The target is a core-binding (CB) domain-containing protein from Oscillospiraceae.

Target sequence: MEELFKEWLANHTTLSANSVYKYSRAIVSISNDMISEKVLSASLYTITSSGDLTPLIKEIYSNASFMQKDKRGNKMYSNALNHYYDFLKER

Starting antibody Fv, with its heavy chain (HC) and light chain (LC) each numbered sequentially: VH: EVKLVESGGGLVKLGGSLKLSCAASGFTFSDSAMSWVRQTPEKRLELVAAINYDGSKTYYPDTVKGLFTISRDNAKNTLYLQMSRLKSEDTALYYCTRSDIDDDDPSMPGYWGQGTSVTVSS VL: DIVLTQSTSSLSASLGDRVTITCRASQDILISLSWYQQRPDGTVKLLIYYVDELYSGVPSRFSGSGSGTDYSLTITNLEQEDIATYFCQQRNSYGLFTFGGGTKLEIK

Co-folded model of the target and the binder:
Amino acid sequence: MEELFKEWLANHTTLSANSVYKYSRAIVSISNDMISEKVLSASLYTITSSGDLTPLIKEIYSNASFMQKDKRGNKMYSNALNHYYDFLKER
Amino acid sequence: EVKLVESGGGLVKLGGSLKLSCAASGFTFSDSAMSWVRQTPEKRLELVAAINYDGSKTYYPDTVKGLFTISRDNAKNTLYLQMSRLKSEDTALYYCTRSDIDDDDPSMPGYWGQGTSVTVSS
Amino acid sequence: DIVLTQSTSSLSASLGDRVTITCRASQDILISLSWYQQRPDGTVKLLIYYVDELYSGVPSRFSGSGSGTDYSLTITNLEQEDIATYFCQQRNSYGLFTFGGGTKLEIK
């Protein structure tokens, strides 16, 4: 899913190549952190529908460690989730 | 100080054409995504067109796709909107906007000009 | 397309009051919600982006909250300069964005 997401970001969004890389890798970082926190059982890149992603995002936003990291990163991680959500809606 | 000054508005006949300009200063224009946003007589705000920093990508809502063209001249620090086949619904105050939060994302216009008025008459 | 509804089109309050302006989206928009102020002279300013991030130079008496489909702008300690129309705005990954219909705030 990561390569498909990168291709979609490059072709359908305003984002620069650097931002495409940044957001695609942010999903990996979120996944690793949330697996470690027992919020997720597998990478977010295993989620293939926006309907399945929505409840996971809500759970991620309830996690204090995520919210703190996201705030420090100027909401970069939340934006990555937003883009991934839009990507899954397109499929 | 960031300044965006729109010009080129006026009275135009139904079906006519008009080209708006926005002179930008006080920032590195070629680093910023830009957009045109209009306010209708009913006071509604509507995206008209958006463009990335180098003009390689442009975005239009369906209401104006094929009718309006956004462009930029980074050497002259100027944003443009070419409007064609104007309808009464295009009567509005047209704002030039700059994105402030993310340089390559036009969707969060942080700086707005004062607007230039377009009136389409029958 | 995503529709933003500001159910209150006009609101009156007194200086020093706390006011809350609401915005409802037709579907989940996650953090893609911003608030804009348009003063009576037509000047438009970004107030809040990413739901709750205060734009540079905006007073701390402004705050945003919400998730899913329901979002709010709160103004505390209302001041005369806060006479304005407030618009919510959503965006998507395609560089497109839409606005709510606006809520006009007047001071008694």

All structures and changes in binding described here are computed predictions, not measurements.

Design 1. HC D104 lies against target L15 and S16 and hydrogen-bonds to T14, S16 and S19. LC R91 hydrogen-bonds to target N79. Will the target be bound less tightly after HC D104F/LC R91E?

Result: Yes, far less tightly, by prediction, and the variant cannot be placed reliably on the target. Phenylalanine cannot accept hydrogen bonds as aspartate does, and glutamate reverses arginine's charge, so either edit could be responsible. The starting sequence remains the working design.

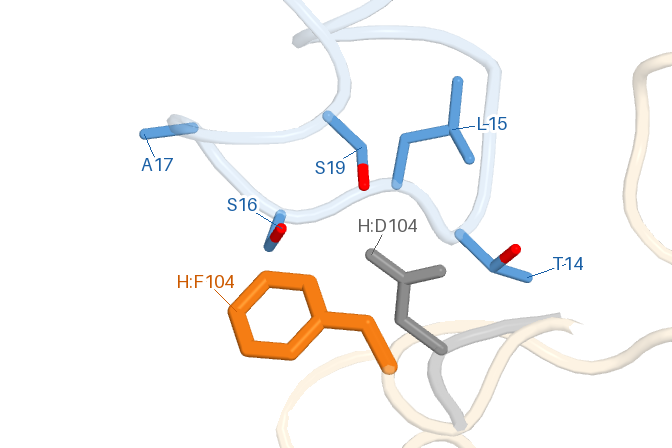
HC D104F near target T14, L15, S16 and S19, with the variant laid onto the earlier pose (old side chain gray, new orange, target residues blue). The close-ups each come from a single predicted structure, whose polar contacts are dashed; only those that persist from model to model count as bonds in the text.

Design 2. HC D102 only grazes target Y23, while LC L30 rests against target I57, N82 and Y85. How would you characterise the effect of HC D102E/LC L30I on binding?

Result: Favourable: predicted binding improves. HC E102 brushes target K22 as well as Y23, and LC I30 adds target Y61 to leucine's contacts. LC Q27 gains a hydrogen bond to target K89, while LC S32 loses one to N82. A snugger hydrophobic fit or a longer acid near a lysine may help, but the effects cannot be separated. Both edits enter the working design.

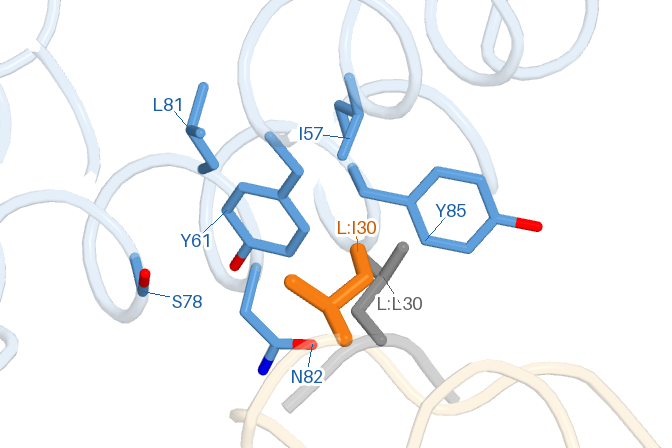
LC L30I among target I57, Y61, N82 and Y85.

Design 3. LC Y94, in CDR-L3, sits against target W8, H12 and E90 and hydrogen-bonds to E90. After LC Y94L, does the binder hold the target more or less avidly?

Result: More avidly, the prediction suggests. Leucine keeps W8 and H12 and gives up E90. HC Y59 now meets target H12, and LC S93 packs against target H83. The smaller side chain may let its neighbours settle closer, outweighing the lost hydrogen bond. The edit is kept.

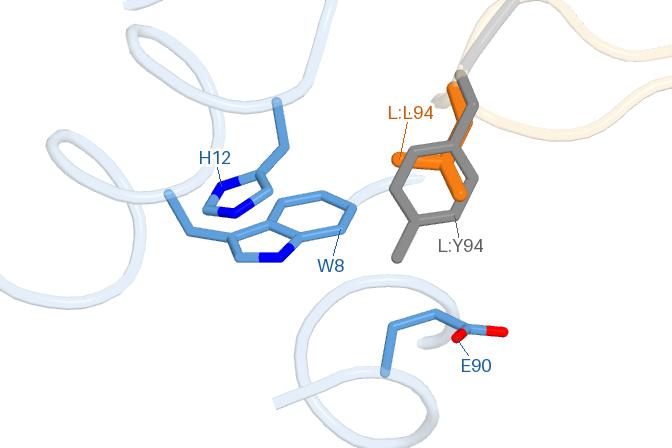
LC Y94L beside target W8, H12 and E90.

Design 4. HC K57 hydrogen-bonds to the backbone of target A10 and T13. LC Y50 lies against target K75 and N79, and its backbone bonds to K75. Would HC K57R/LC Y50F make the binder better?

Result: Probably not; it is predicted to be far worse. HC R57 bonds to the target backbone at A10 and N11, LC F50 keeps K75 but loses N79, and HC Y59 loses contacts with target H12 and T13. Both edits are chemically conservative, and this pair alone cannot show which is costly. Neither is kept.

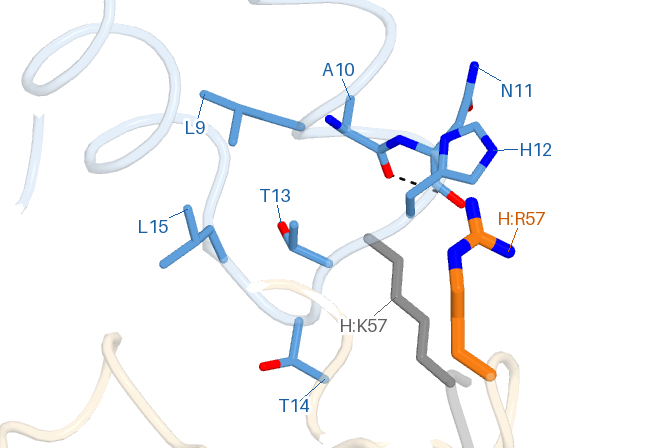
HC K57R along target A10, N11 and T13.

Design 5. HC K57 is still bonded to the backbone of target A10 and T13. Does HC K57R alone improve binding?

Result: No, it is predicted to be roughly neutral. Arginine keeps the A10 bond but not the T13 one, and HC Y59 slips off target H12. Either basic side chain can apparently serve the backbone carbonyls here, which casts suspicion on LC Y50F in design 4. Lysine stays.

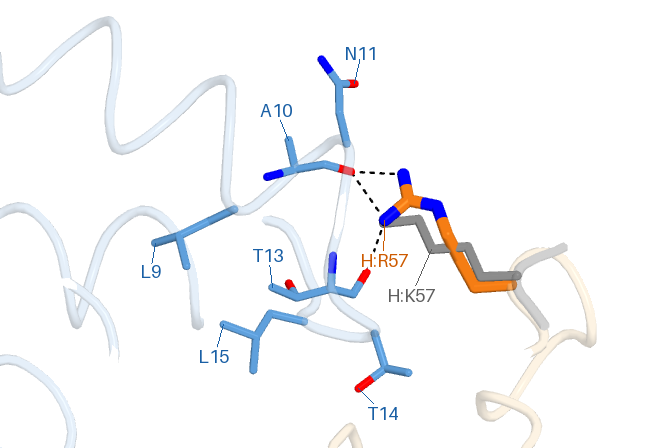
HC K57R near target A10 and T13.

Design 6. LC L94 rests on target W8 and H12, and HC K57 bonds to the target backbone at A10 and T13. Will the target be bound less tightly after HC K57R/LC L94N?

Result: Yes, less tightly, according to the model. HC R57 bonds to the backbone of target A10 and N11, while LC N94 only skims target H12 and T13. Since arginine alone was neutral, losing leucine's cover of W8 is the likelier cost in this setting. The working design is unchanged.

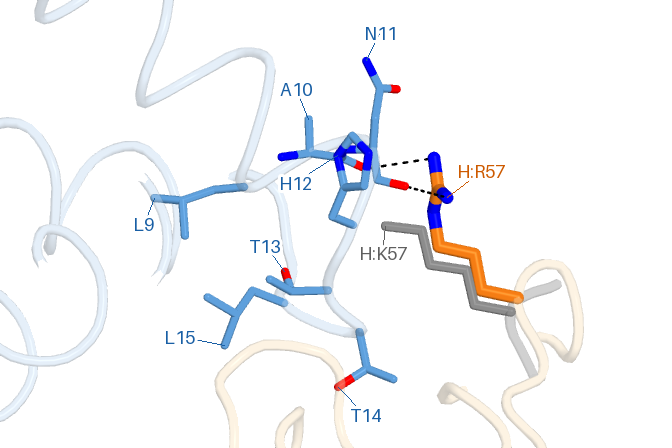
HC K57R beside target A10, N11 and T13.

Design 7. HC D104 hydrogen-bonds to target T14, S16 and S19. LC S93 nestles against target W8 and hydrogen-bonds to H83 and D86. What is the effect of HC D104H/LC S93Q on binding?

Result: Strongly unfavourable: predicted binding suffers greatly, and no trustworthy arrangement of the complex emerges. Both replacements are polar but larger, and may not fit where short side chains made close hydrogen bonds. The blame cannot be divided, and both are dropped.

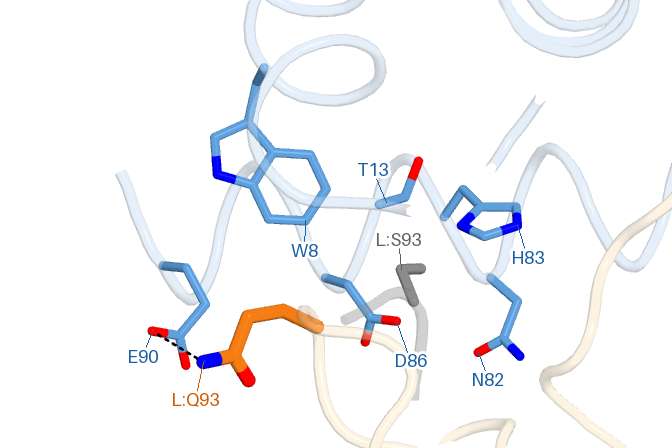
LC S93Q near target W8, H83 and D86.

Design 8. LC I31, in CDR-L1, lies along a target helix at S78, N79 and N82. After LC I31H, does the binder hold the target more or less avidly?

Result: Less avidly, it seems from the prediction. Histidine leaves those residues and hydrogen-bonds to target D86, while HC K57 gains a bond to the backbone of target N11. The new bonds probably do not repay the loss of isoleucine's close packing. Isoleucine stays.

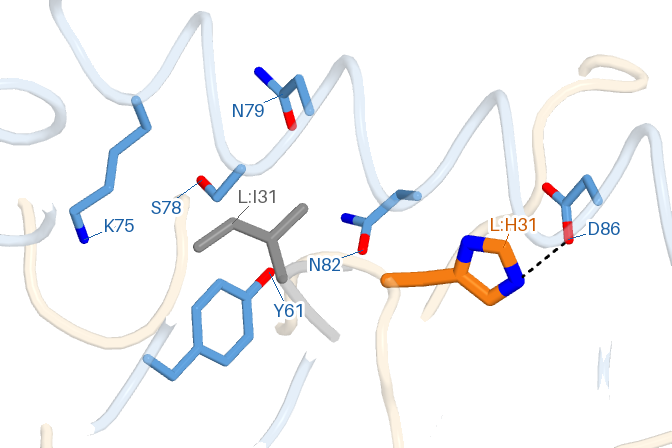
LC I31H with target S78, N79, N82 and D86.

Design 9. LC I30 sits against target I57, N82 and Y85. Would LC I30V make the binder better?

Result: Probably not; predicted binding looks unchanged. Valine keeps these contacts, also meets target Y61 and L81, and bonds to Y61 through its backbone. This largely hydrophobic patch seems to accept either branched side chain. The working design keeps isoleucine.

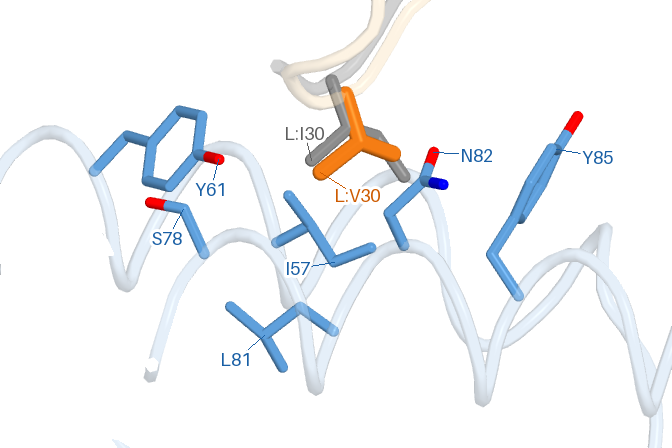
LC I30V among target I57, Y61, L81, N82 and Y85.

Design 10. LC E53, in CDR-L2, lies against target K75 and forms a salt bridge with it. Does LC E53W improve binding?

Result: No, it makes predicted binding worse. Tryptophan touches target N74 and K75, but the salt bridge is gone, as is the backbone bond from LC Y50 to K75. An opposite charge probably suits this lysine better than a broad ring does. The edit is discarded.

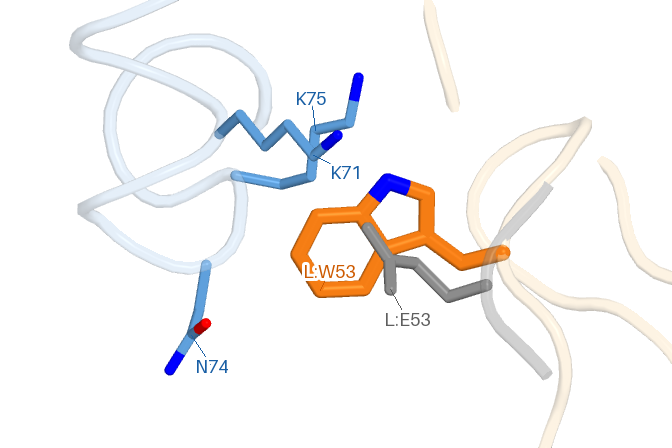
LC E53W beside target K71, N74 and K75.

Design 11. HC N52, in CDR-H2, rests against T14 in a target loop. Will the target be bound less tightly after HC N52R?

Result: No, it is predicted to be bound more tightly. Arginine also rests against T14. HC K57 trades its backbone partner, target T13, for N11, and LC I30 gains a backbone bond to target Y61. A long hydrogen-bond donor could suit the loop's carbonyls, but these contacts do not clearly explain the gain. The edit joins the working design.

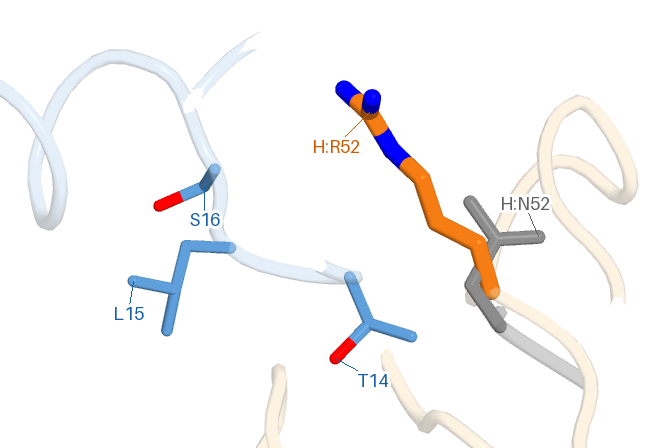
HC N52R next to target T14, L15 and S16.

Design 12. LC Y50 contacts target K75 and N79, with a backbone bond to K75. How would you characterise the effect of LC Y50F alone?

Result: Strongly unfavourable: computed binding falls sharply. Phenylalanine touches target K75, S78 and N79 but loses the backbone bond, and the contacts of LC I30 and I31 rearrange. Only a hydroxyl is removed, so it probably matters, perhaps through target N79, to which this tyrosine hydrogen-bonded in the starting design. Tyrosine is retained.

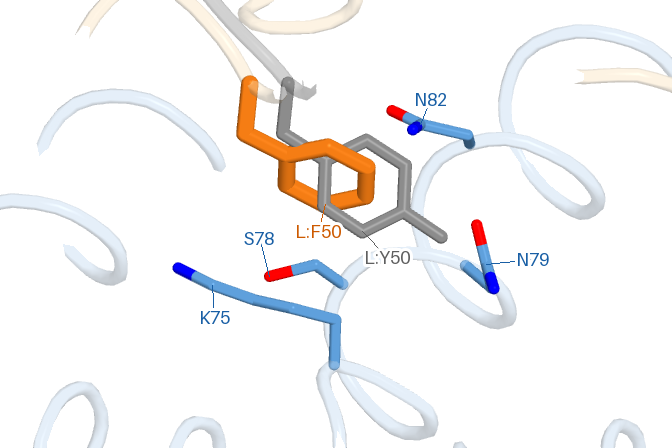
LC Y50F near target K75, S78, N79 and N82, with the old binder laid onto the new pose.

Design 13. LC Y50 again starts against target K75 and N79. After LC Y50L, does the binder hold the target more or less avidly?

Result: Much less avidly, in the model. Leucine touches only K75, without the backbone bond. HC Y59 loses its bonds to target H12 and T13, although HC Y53 and D105 gain contacts. As with phenylalanine, a purely hydrophobic side chain seems a poor match for this polar spot. The edit is set aside.

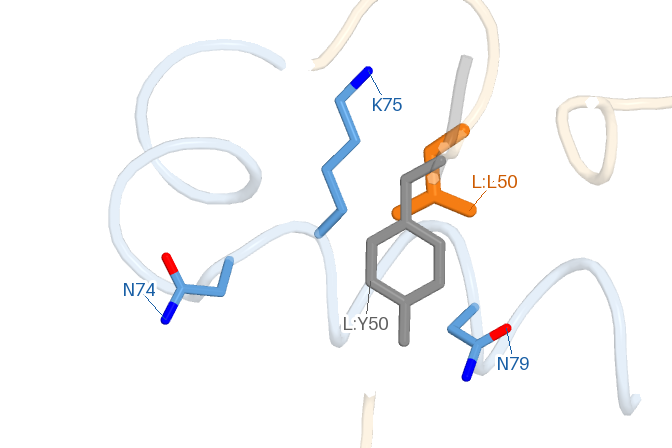
LC Y50L beside target N74, K75 and N79.

Design 14. HC Y59 lies along target H12, T13 and T14, bonding to the backbone of H12 and T13. LC L94 covers target W8 and H12. Would HC Y59P/LC L94N make the binder better?

Result: Probably, yes; predicted binding improves. HC P59 touches only T14, and LC N94 just brushes H12 and T13. However, HC R52 now bonds to the backbone of target T14, HC Y53 meets target S16, and LC Y50 bonds to target N79. Smaller side chains may let the target loop reseat. LC L94N was part of a setback in design 6, so its effect may depend on its neighbours; neither edit can be credited alone. Both are carried forward.

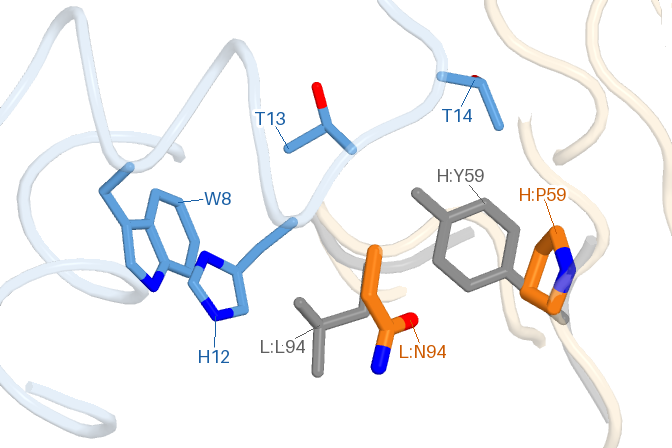
HC Y59P/LC L94N near target W8, H12, T13 and T14.

Design 15. HC D104 keeps its hydrogen bonds to target T14, S16 and S19, while LC D28 makes only glancing contact with target T54 and K58. Does HC D104L/LC D28M improve binding?

Result: No, predicted binding is worse, and the binder shifts on the target. HC L104 has only a backbone bond to target Y23, LC M28 lies against target T54 and Y85, and LC S93 loses its bond to target H83. Losing aspartate's bonds is a plausible cause, though it is not tested alone. Neither edit is kept.

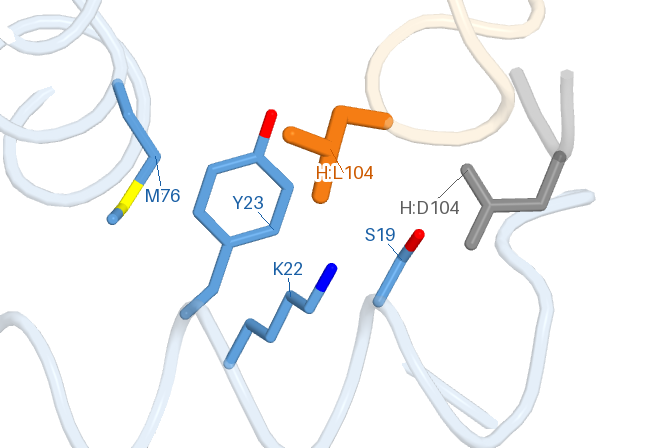
HC D104L near target S19, K22 and Y23, with the old binder laid onto the new pose.

The best overall is design 14, which carries HC N52R/Y59P/D102E and LC L30I/Y94N. It is predicted to bind far better than the start, with a confidently modelled interface.

Final sequence: VH: EVKLVESGGGLVKLGGSLKLSCAASGFTFSDSAMSWVRQTPEKRLELVAAIRYDGSKTPYPDTVKGLFTISRDNAKNTLYLQMSRLKSEDTALYYCTRSDIEDDDPSMPGYWGQGTSVTVSS VL: DIVLTQSTSSLSASLGDRVTITCRASQDIIISLSWYQQRPDGTVKLLIYYVDELYSGVPSRFSGSGSGTDYSLTITNLEQEDIATYFCQQRNSNGLFTFGGGTKLEIK

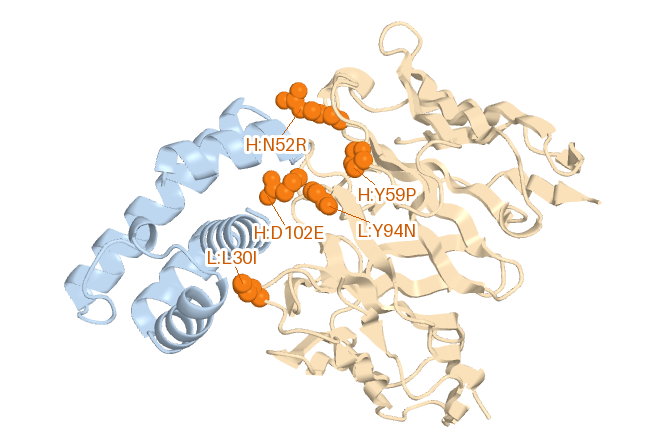
The final complex, with the target pale blue, the binder pale orange and side chains that differ from the start as orange spheres.

The predictions favor a binder that meets the target's T14–S16 loop with hydrogen bonds, from aspartate at HC 104 and arginine at HC 52. Lysine or arginine at HC 57 reaches the backbone of target A10, and glutamate at HC 102 pairs with target K22 in the final model. Proline at HC 59 and asparagine at LC 94 are favored as a pair.

Along the target's helices, the predictions favor isoleucine or valine at LC 30 against I57, Y61 and Y85, and isoleucine at LC 31 against S78, N79 and N82. Target K75 and N79 call for tyrosine at LC 50, supported by acids at LC 52 and 53 and arginine at LC 91. A small serine at LC 93 bonds to target H83 and D86.

Above all, the predictions warn against replacing LC Y50 with a purely hydrophobic residue. They also disfavor tryptophan at LC 53 and histidine at LC 31. Bulkier replacements for HC D104 or LC S93, and charge reversal at LC R91, look risky too, though these were tried only alongside another edit.